The target was a BrnT family toxin from Nostocales.

Target sequence: MLESVNGFDWDKGNSAKCWNRVSKEEIEYLFQQSGVLIAPDIKHSQDEDRYLAIGISSQQKYIFVAFTLRNKQDEILIRPISARYMRDTEVQKYGQNFPKT

Starting nanobody, numbered sequentially rather than by an antibody scheme: QVQLVESGGGLVQAGGSLRLSCAASGSISNAYYLGWYRQAPGKERELVAAIVLEDYINYADSVKGRFTISRDNAKNTVYLQMNSLKPEDTAVYYCNFKRPVPVRGGVTSEEYWGKGTPVTVSS

This is the structural model for those sequences.
């Protein structure tokens, strides 16, 4: 799935919402790692499948990103919808098998 | 390695309630994803409710307000409380969870499915 991805889809509709919480660089780094955990999310009457990604950012912090995939000009792009740092309690419960920081 | 066994399904009249349980043979405390799916005859399996991490909980529009997903880590059990049932809810219900598993140089997801529990809602 992510091997065929050609980049990221950022515009005014998603950038401020994401970058106010987690930087562009941290979000993009997550999807370039071999250790990202992916899960399907509920699709809400839209044409696009929705997913969740959990992993480590370029700042060595654990993050949680909701995203879709967009087809633009025959390229598949990741479109982040929201992003946040994992809480300390979440890291303790779910982050023990993530790559070392 | 971990087995999931659903229970609580059966025949119920429209407007009724059922509580589905999904018992795991091992710990679910490190599962980052817990989901309930359903599959009606001749249809694709669909996700109806999910818990991700501690408190990211979502429901399909068709069940929102009627179904509630929850987890009890001490009992290694996931629940789906189904209220105000409709004939359209008739399906086999499956539970699913995903947990992180270490691999060389990283982590991957390990996924488990139950065998399913049938639910029939009569009009």
């Amino acid at each position: 799935m992510l091997e065929s991805v050609n980049g990221f889809d950022w515009d005014k509709g998603n950038s401020a919402k994401c970058w106010n919480r987690v930087s562009k660089e941290e979000i993009e780094y997550l999807f370039q790692q071999s250790g990202v955990l992916i899960a399907p999310d509920i699709k809400h009457s839209q044409d696009e499948d929705r997913y969740l990604a959990i992993g480590i950012s370029s700042q060595q912090k654990y993050i949680f990103v909701a995203f879709t995939l967009r087809n633009k000009q025959d390229e598949i792009l990741i479109r982040p919808i929201s992003a946040r740092y994992m809480r300390d309690t979440e890291v303790q419960k779910y982050g023990q098998n993530f790559p070392k920081t | 390695q971990v087995q999931l066994v659903e229970s609580g399904g059966g025949l119920v009249q429209a407007g009724g309630s059922l509580r589905l349980s999904c018992a795991a043979s091992g710990s679910i405390s490190n599962a980052y994803y817990l989901g309930w799916y359903r599959q009606a005859p001749g249809k694709e399996r669909e996700l109806v409710a999910a818990i991700v991490l501690e408190d990211y909980i979502n429901y399909a529009d068709s069940v929102k307000g009627r179904f509630t997903i929850s987890r009890d880590n001490a009992k290694n059990t996931v629940y789906l409380q189904m209220n105000s049932l409709k004939p359209e809810d008739t399906a086999v219900y499956y539970c699913n969870f995903k947990r992180p598993v270490p691999v060389r140089g990283g982590v991957t997801s390990e996924e488990y499915w139950g065998k399913g529990t049938p639910v029939t809602v009569s009009s």

Nothing was measured in a laboratory: every structure and outcome here is a computed prediction.

## Trial 1: position 32

The first replacement was tyrosine 32 to phenylalanine, in the binder's CDR1. The tyrosine lay against the target's Leu37, Ile54 and Tyr94 and hydrogen-bonded to the backbone of its Ile38.

One would expect this variant to bind about as tightly as the starting sequence, which remained the working design. Phe32 kept Leu37 and Ile54 but lost Tyr94 and the hydrogen bond. New bonds elsewhere, including one from the binder's Tyr33 to the backbone of the target's Pro40, may have compensated.

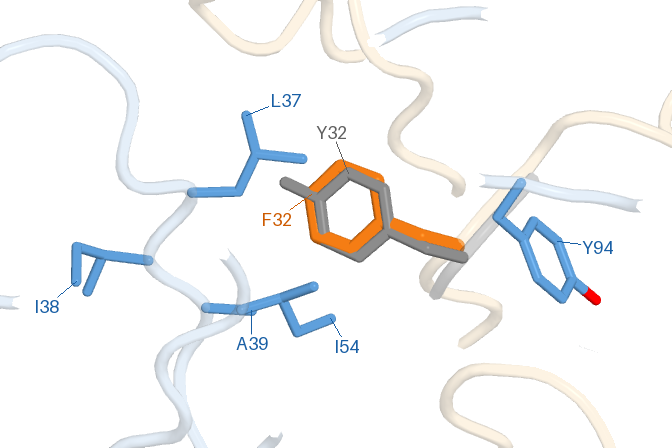
Tyrosine 32 to phenylalanine beside Leu37, Ile38, Ile54 and Tyr94, with the old side chain gray, the new one orange and target residues blue. Here and below, any dashes link polar atoms that lie close in one sampled model; the text goes by what most predictions agree on, which may be fewer bonds.

## Trial 2: positions 31 and 32

Alanine 31 to threonine was paired with tyrosine 32 to serine. Ala31 only grazed the target's Tyr94, while Tyr32 covered the patch formed by Leu37, Ile54 and Tyr94.

Predicted affinity fell far below that of the working design, and the pair was dropped. The variant could not be placed reliably on the target. A small, polar serine would probably leave that hydrophobic patch uncovered, although the threonine may also have contributed.

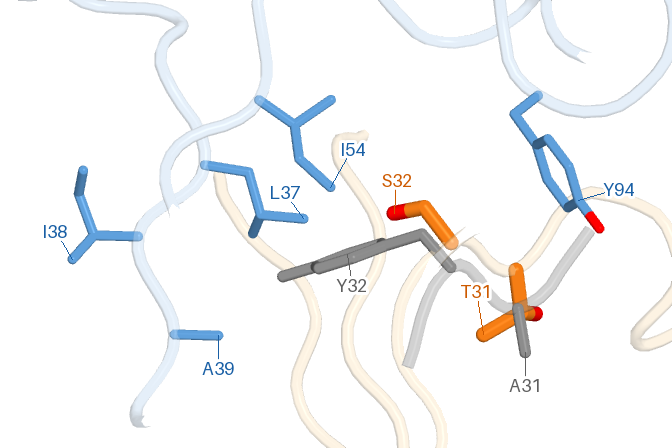
Alanine 31 to threonine and tyrosine 32 to serine, near the target's Leu37, Ile54 and Tyr94.

## Trial 3: positions 53, 55 and 106

This trial combined leucine 53 to lysine and aspartate 55 to glutamate in CDR2 with glycine 106 to asparagine in CDR3. Leu53 nestled among the target's Ile54, Phe64, Met86, Glu90 and Tyr94. Asp55 formed a salt bridge with the target's Arg87, close to the like-charged Glu90, and Gly106 brushed Asn97.

With these replacements, the binder was predicted to bind far less tightly, so none was kept. No dependable complex emerged. Putting a charged lysine into a largely hydrophobic site was a plausible cause, but it was not tested alone.

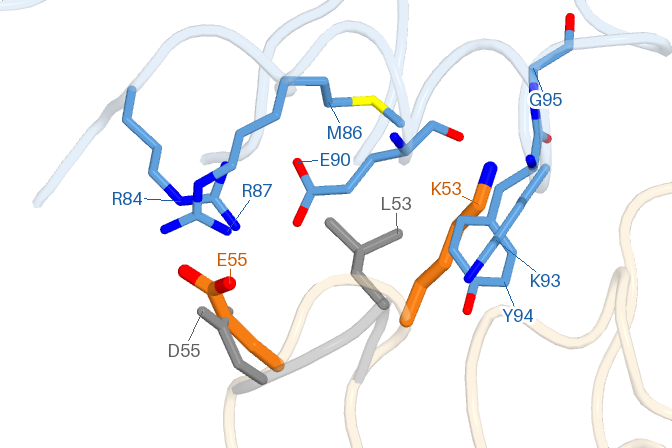
Leucine 53 to lysine and aspartate 55 to glutamate, laid onto the earlier pose near the target's Met86, Arg87, Glu90 and Tyr94.

## Trial 4: positions 56 and 59

Tyrosine 56 to leucine came with tyrosine 59 to aspartate. In CDR2, Tyr56 hydrogen-bonded to the target's Asp41 and Arg50 and rested against Asp41, Leu52 and Phe64. Tyr59 only skimmed the target's Ile42 and His44.

One would expect this variant to bind more weakly than the working design, and it was set aside. Leu56 retained only Phe64, while Asp59 remained marginal. Leucine has neither tyrosine's reach nor its hydroxyl, which likely explained the loss better than the peripheral change did.

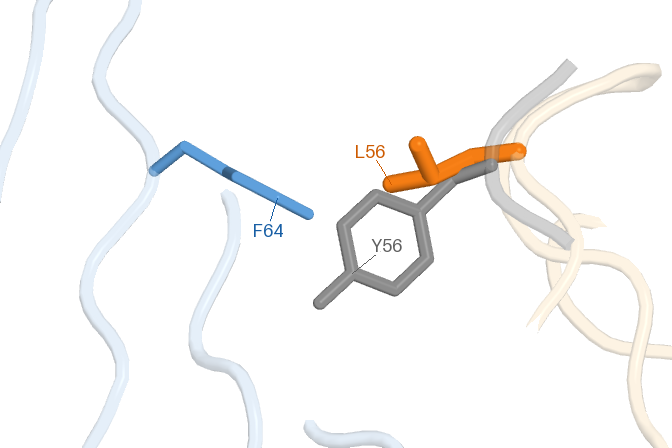
Tyrosine 56 to leucine beside the target's Phe64, with the old binder laid onto the new pose.

## Trial 5: position 100

The replacement was proline 100 to leucine, in CDR3. The proline made only glancing contact with the target's Leu37, Tyr94 and Asn97.

Computed affinity dropped steeply, and the proline stayed. The variant's position on the target was uncertain. Such light contacts did not explain the loss; proline restricts the backbone, so it may have been holding the loop in shape.

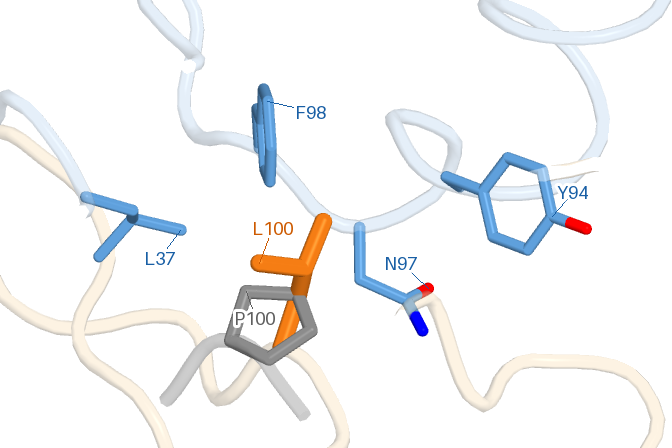
Proline 100 to leucine near the target's Leu37, Tyr94, Asn97 and Phe98.

## Trial 6: position 53

Leucine 53 to phenylalanine altered the CDR2 residue seated among the target's Ile54, Phe64, Met86, Glu90 and Tyr94.

With phenylalanine there, the modelled binder appeared to bind less tightly, and leucine was retained. The ring reached the target's Leu52 but gave up Met86 and Glu90. The binder's Tyr32, Val52 and Lys98 also lost contacts, suggesting that the larger, flatter side chain unsettled the surrounding fit despite being hydrophobic.

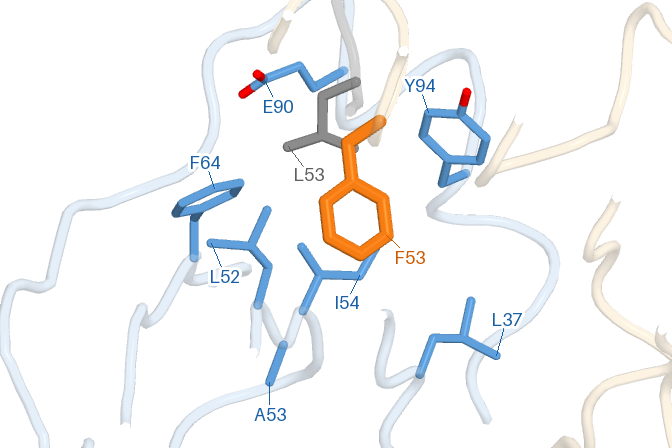
Leucine 53 to phenylalanine among the target's Leu52, Ile54, Phe64, Glu90 and Tyr94.

## Trial 7: position 58

Asparagine 58 to tyrosine changed a CDR2 residue that hydrogen-bonded to the target's Asp41 and leaned on its Ile42.

One would expect weaker binding from this variant than from the working design, which stood unchanged. Tyr58 still met Ile42 but made no bond to Asp41, and the binder's Leu47 and Tyr56 lost their hold on that aspartate too. The bulky ring probably disrupted a polar cluster that the compact amide suited.

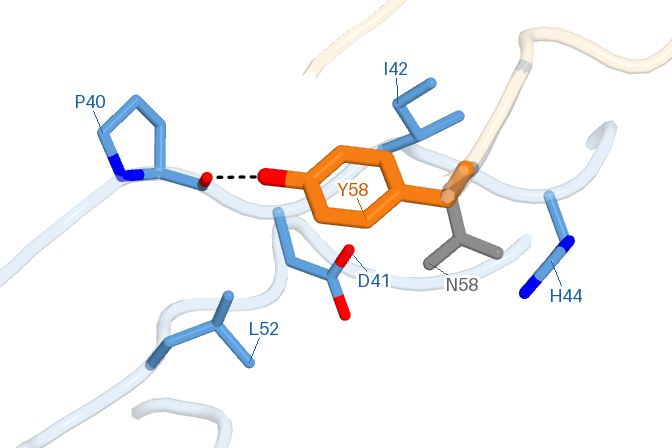
Asparagine 58 to tyrosine beside the target's Asp41 and Ile42.

## Trial 8: position 32

The replacement was tyrosine 32 to leucine, at the residue that covered the target's Leu37, Ile54 and Tyr94 and bonded to the Ile38 backbone.

Predicted affinity increased, and this variant became the working design. Leu32 kept all three packing partners without the hydrogen bond. The binder's Tyr33 gained a bond to the target's Pro40 backbone, and CDR3 rearranged, with Pro100 meeting the target's Phe98 as Val107 lost contacts. Hydrophobic cover at position 32 thus seemed to matter more than a hydroxyl.

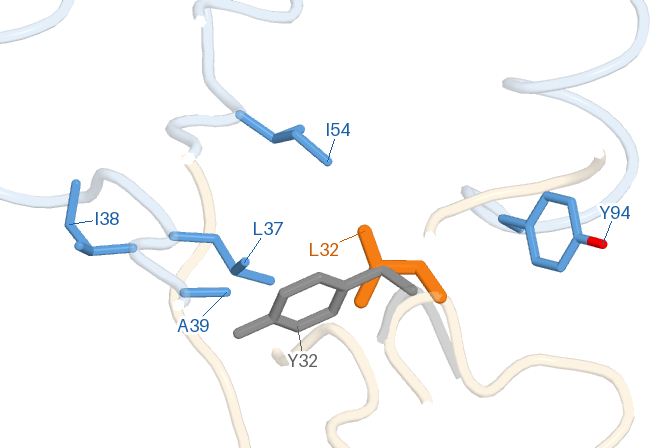
Tyrosine 32 to leucine beside the target's Leu37, Ile38, Ile54 and Tyr94.

## Trial 9: position 33

Tyrosine 33 to phenylalanine removed a single hydroxyl from CDR1. The tyrosine sat against the target's Ala39 and Pro40 and hydrogen-bonded to the Pro40 backbone.

With this replacement, the binder was predicted to bind much less tightly, and it was not adopted. No reliable binding arrangement was found. In this setting, with leucine next door, the hydroxyl may have helped fix CDR1 on the target.

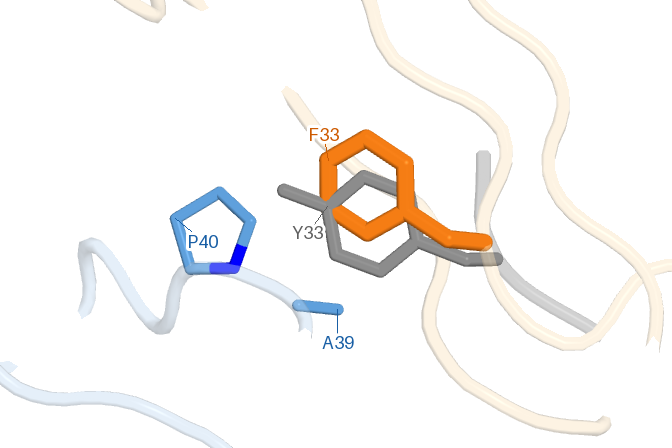
Tyrosine 33 to phenylalanine beside the target's Ala39 and Pro40.

## Trial 10: position 103

Valine 103 to leucine lengthened a CDR3 side chain that only brushed the target's Gly35 and Pro99.

One would expect this variant to bind more weakly than the working design, so valine stayed. Leu103 made equally faint contacts, now with the target's Ser34, Val36 and Ile38. Some contacts formed elsewhere, but the binder's Leu32 left the target's Ile54, Tyr33 lost its packing against Pro40, and Tyr56 lost its bond to Arg50. A peripheral change had apparently shifted the central interface.

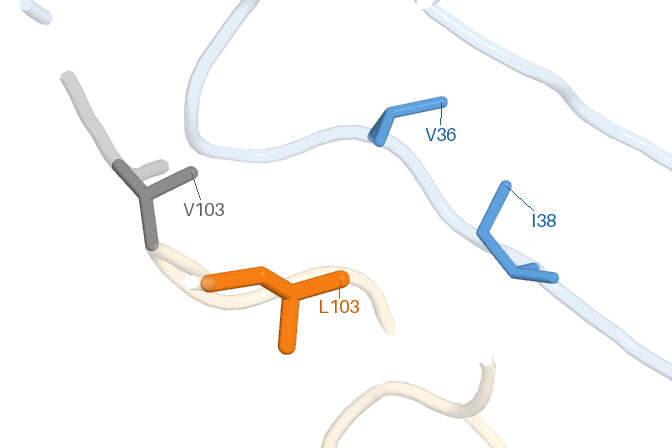
Valine 103 to leucine near the target's Val36 and Ile38, with the old binder laid onto the new pose.

## Trial 11: positions 54 and 98

Glutamate 54 to aspartate in CDR2 was paired with lysine 98 to leucine in CDR3. Glu54 formed a salt bridge with the target's Lys93 and both touched and hydrogen-bonded to Tyr94. Lys98 lay against the target's Ala39.

Computed affinity rose, and both replacements entered the working design. Asp54 preserved the salt bridge and hydrogen bond, though it lost the packing and sat near the target's like-charged Glu90. Leu98 still met Ala39. Leucine may have suited that nonpolar partner better than a charged lysine, but neither replacement could be credited separately.

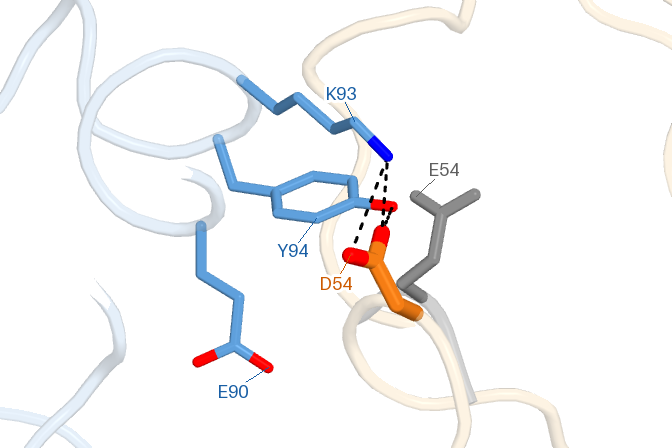
Glutamate 54 to aspartate beside the target's Glu90, Lys93 and Tyr94.

## Trial 12: positions 102 and 106

Proline 102 to arginine and glycine 106 to isoleucine both lay in CDR3. Pro102 rested on the target's Asn97 and Pro99, while Gly106 grazed its Gly35, Ile56 and Pro99.

With this pair, the modelled binder appeared to bind far less tightly, and both were discarded. Arg102 scarcely reached Pro99, Ile106 found no lasting partner, and the binder's Leu53 lost contacts with the target's Ile54 and Tyr94. Proline and glycine have distinctive backbone preferences, so replacing them may have reshaped the loop.

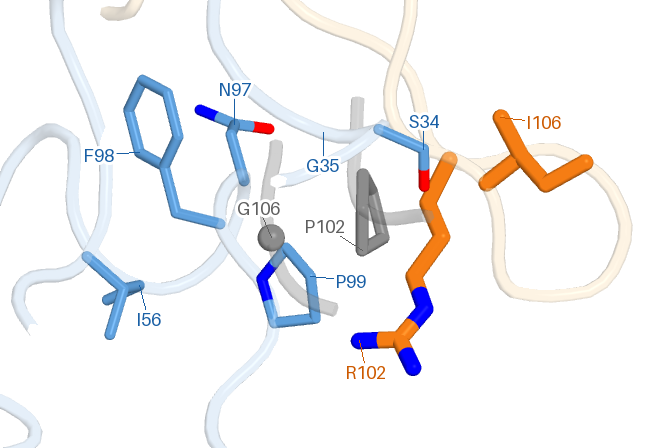
Proline 102 to arginine and glycine 106 to isoleucine, near the target's Gly35, Ile56, Asn97 and Pro99.

## Trial 13: positions 32, 33 and 105

The replacements were leucine 32 to phenylalanine, tyrosine 33 to glutamate and glycine 105 to histidine. Leu32 now touched the target's Leu37, Ile54, Tyr94 and Phe98, and Tyr33 held Ala39 and Pro40. Gly105, in CDR3, skimmed the target's Gln33, Gly35 and Ile56.

One would expect much weaker binding than from the working design, and the variant was abandoned. The binder docked differently: Phe32 met the target's Leu52, Glu33 formed a salt bridge with Arg50, and His105 made no stable contact. A charge at position 33 probably suited Ala39 and Pro40 poorly, though its effect was not isolated.

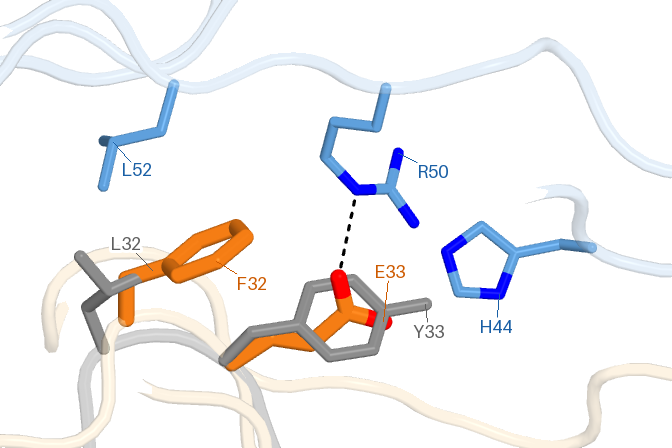
Leucine 32 to phenylalanine and tyrosine 33 to glutamate near the target's His44, Arg50 and Leu52, with the old binder laid onto the new pose.

## Trial 14: positions 33 and 55

Tyrosine 33 to phenylalanine was combined with aspartate 55 to serine. Tyr33 lay on the target's Ala39 and Pro40, bonding to the latter's backbone, and Asp55 paired with Arg87 near Glu90.

Predicted affinity decreased sharply, leaving the working design as it was. Phe33 kept its packing without the hydrogen bond, and Ser55 had no consistent partner. The binder's Leu47, Val52 and Leu53 also shed contacts. Two polar links had seemingly been surrendered with little in return.

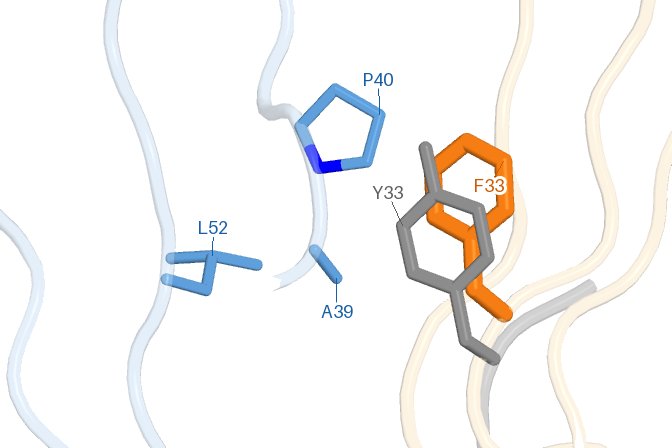
Tyrosine 33 to phenylalanine near the target's Ala39, Pro40 and Leu52.

## Trial 15: positions 33, 56 and 105

This trial joined tyrosine 33 to aspartate, tyrosine 56 to alanine and glycine 105 to proline. Tyr33 held the target's Ala39 and Pro40, Tyr56 bonded to Asp41 and covered Leu52 and Phe64, and Gly105 lightly touched Gln33, Gly35 and Ile56.

With all three, the binder was predicted to bind far less tightly, and none was carried forward. The complex could not be modelled with confidence. Removing two interface rings probably cost much packing, and proline may also have strained CDR3.

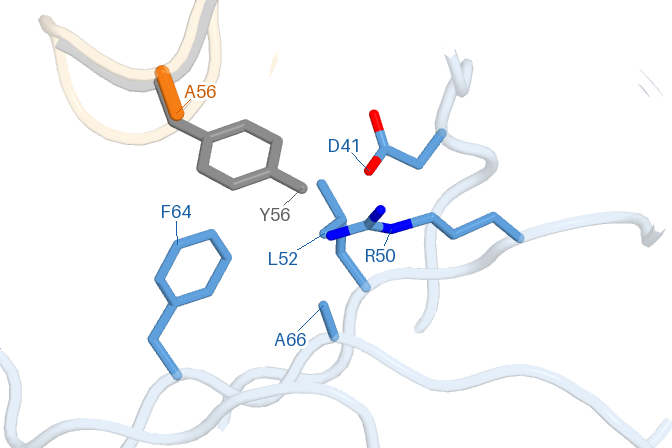
Tyrosine 56 to alanine, laid onto the earlier pose near the target's Asp41, Leu52 and Phe64.

## Trial 16: positions 29, 56 and 100

Serine 29 to arginine, in CDR1, accompanied tyrosine 56 to arginine and proline 100 to threonine. Ser29 grazed the target's Lys93 and Tyr94, and Tyr56 spanned Asp41, Leu52 and Phe64. Pro100 touched the target's Phe98 and bonded to Asn97 through its backbone.

One would expect this variant to bind much more weakly, so it was passed over. It settled into no trustworthy arrangement. Arginine at 56 might pair with Asp41 but would probably cover the hydrophobic residues poorly, and losing Pro100 had already been costly by itself.

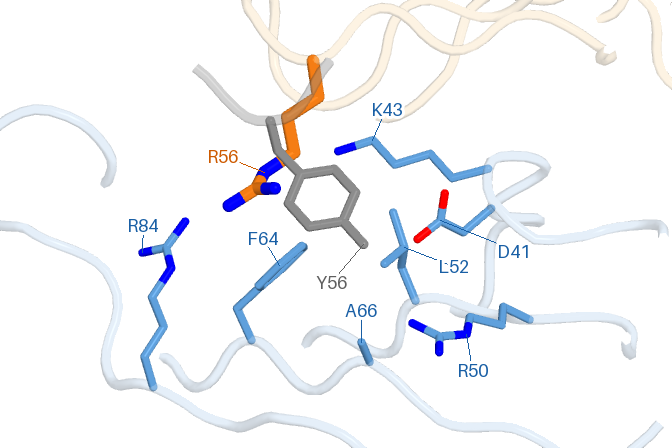
Tyrosine 56 to arginine among the target's Asp41, Arg50, Leu52 and Phe64.

## Trial 17: position 32

Leucine 32 to phenylalanine was tried alone, where the leucine touched the target's Leu37, Ile54, Tyr94 and Phe98.

Computed affinity declined relative to the working design, which kept its leucine. Phe32 held only Leu37 and Ile54, and the binder's Tyr33 lost its bond to the target's Pro40 backbone. Although CDR3 picked up some contacts, the ring apparently fitted less well than leucine among these particular neighbours.

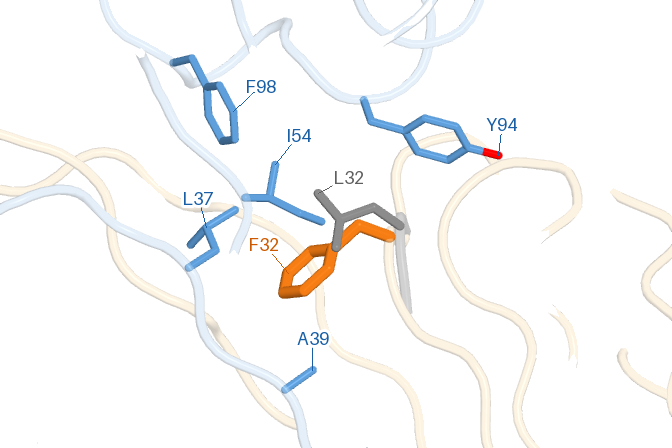
Leucine 32 to phenylalanine among the target's Leu37, Ile54, Tyr94 and Phe98.

## Trial 18: positions 32, 33 and 55

Leucine 32 to phenylalanine, tyrosine 33 to phenylalanine and aspartate 55 to serine were made together. Leu32 covered the target's patch around Leu37 and Tyr94, Tyr33 held Ala39 and Pro40, and Asp55 paired with Arg87 beside Glu90.

With these replacements, the modelled binder appeared to bind more tightly, and it became the working design. Phe32 touched the target's Leu37, Ala39, Ile54 and Tyr94, while Phe33 stayed on Ala39 and Pro40. Ser55 hydrogen-bonded to Glu90, replacing a repulsion. The backbones of the binder's Ser29 and Ala31 gained bonds to the target's Lys93 and Tyr94, respectively, although Leu53 and Asp54 lost theirs to Tyr94 and the framework's Arg71 approached the like-charged Lys93.

The replacements evidently depended on one another, since Phe32 alone and the other two as a pair had each lowered predicted affinity. Perhaps the adjacent phenylalanines let CDR1 settle in a way neither allowed separately.

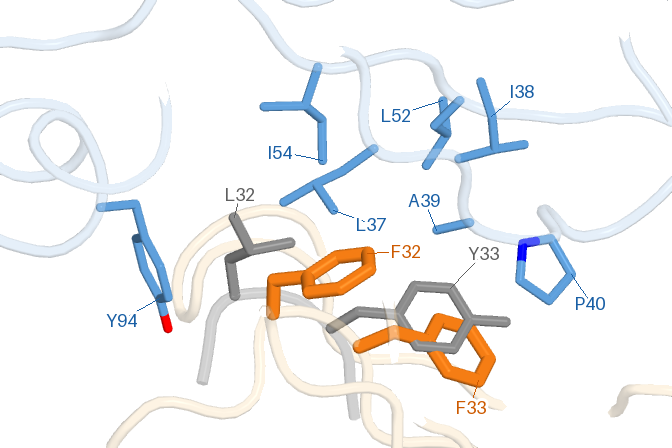
Leucine 32 to phenylalanine and tyrosine 33 to phenylalanine beside the target's Leu37, Ala39, Pro40, Ile54 and Tyr94.

## The final design

The variant from trial 18 was the best overall, with a confidently modelled interface and far stronger predicted binding than the starting nanobody. It differed from the start by Phe32, Phe33, Asp54, Ser55 and Leu98.

Final sequence: QVQLVESGGGLVQAGGSLRLSCAASGSISNAFFLGWYRQAPGKERELVAAIVLDSYINYADSVKGRFTISRDNAKNTVYLQMNSLKPEDTAVYYCNFLRPVPVRGGVTSEEYWGKGTPVTVSS

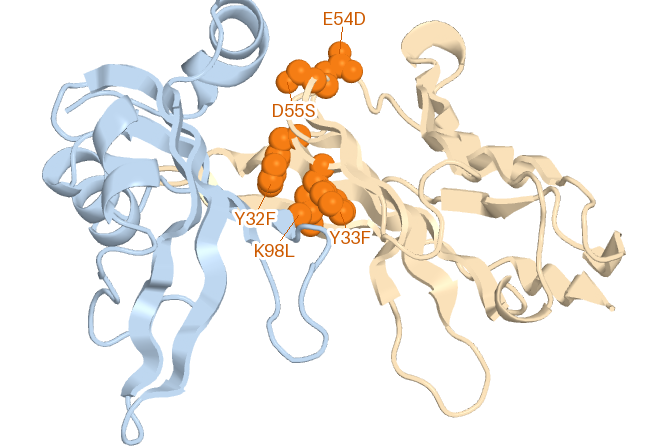
The final complex, with the target pale blue, the binder pale orange and side chains that differ from the start as orange spheres.

## What this target wants

The predictions favored well-fitted hydrophobic cover from binder positions 32, 33 and 53. Leucine at 53 suited the site around the target's Ile54, Phe64 and Met86. Positions 32 and 33, facing the target's Leu37, Ala39, Pro40 and Tyr94, were best chosen together: leucine with tyrosine, or, better, two phenylalanines accompanied by Ser55.

Around that core, the predictions favored the binder's Tyr56 and Asn58 bonding to the target's Asp41, with the tyrosine also covering Leu52 and Phe64, and an acidic residue at 54 facing the target's Lys93. Aspartate there and leucine at 98 were supported only as a pair.

They disfavored extra bulk at binder positions 53, 58 and 103, and variants that put small or charged side chains into the hydrophobic core. Every variant that replaced Pro100, Pro102, Gly105 or Gly106 also fared much worse, though mostly alongside other changes, so even these lightly touching CDR3 residues seemed best preserved.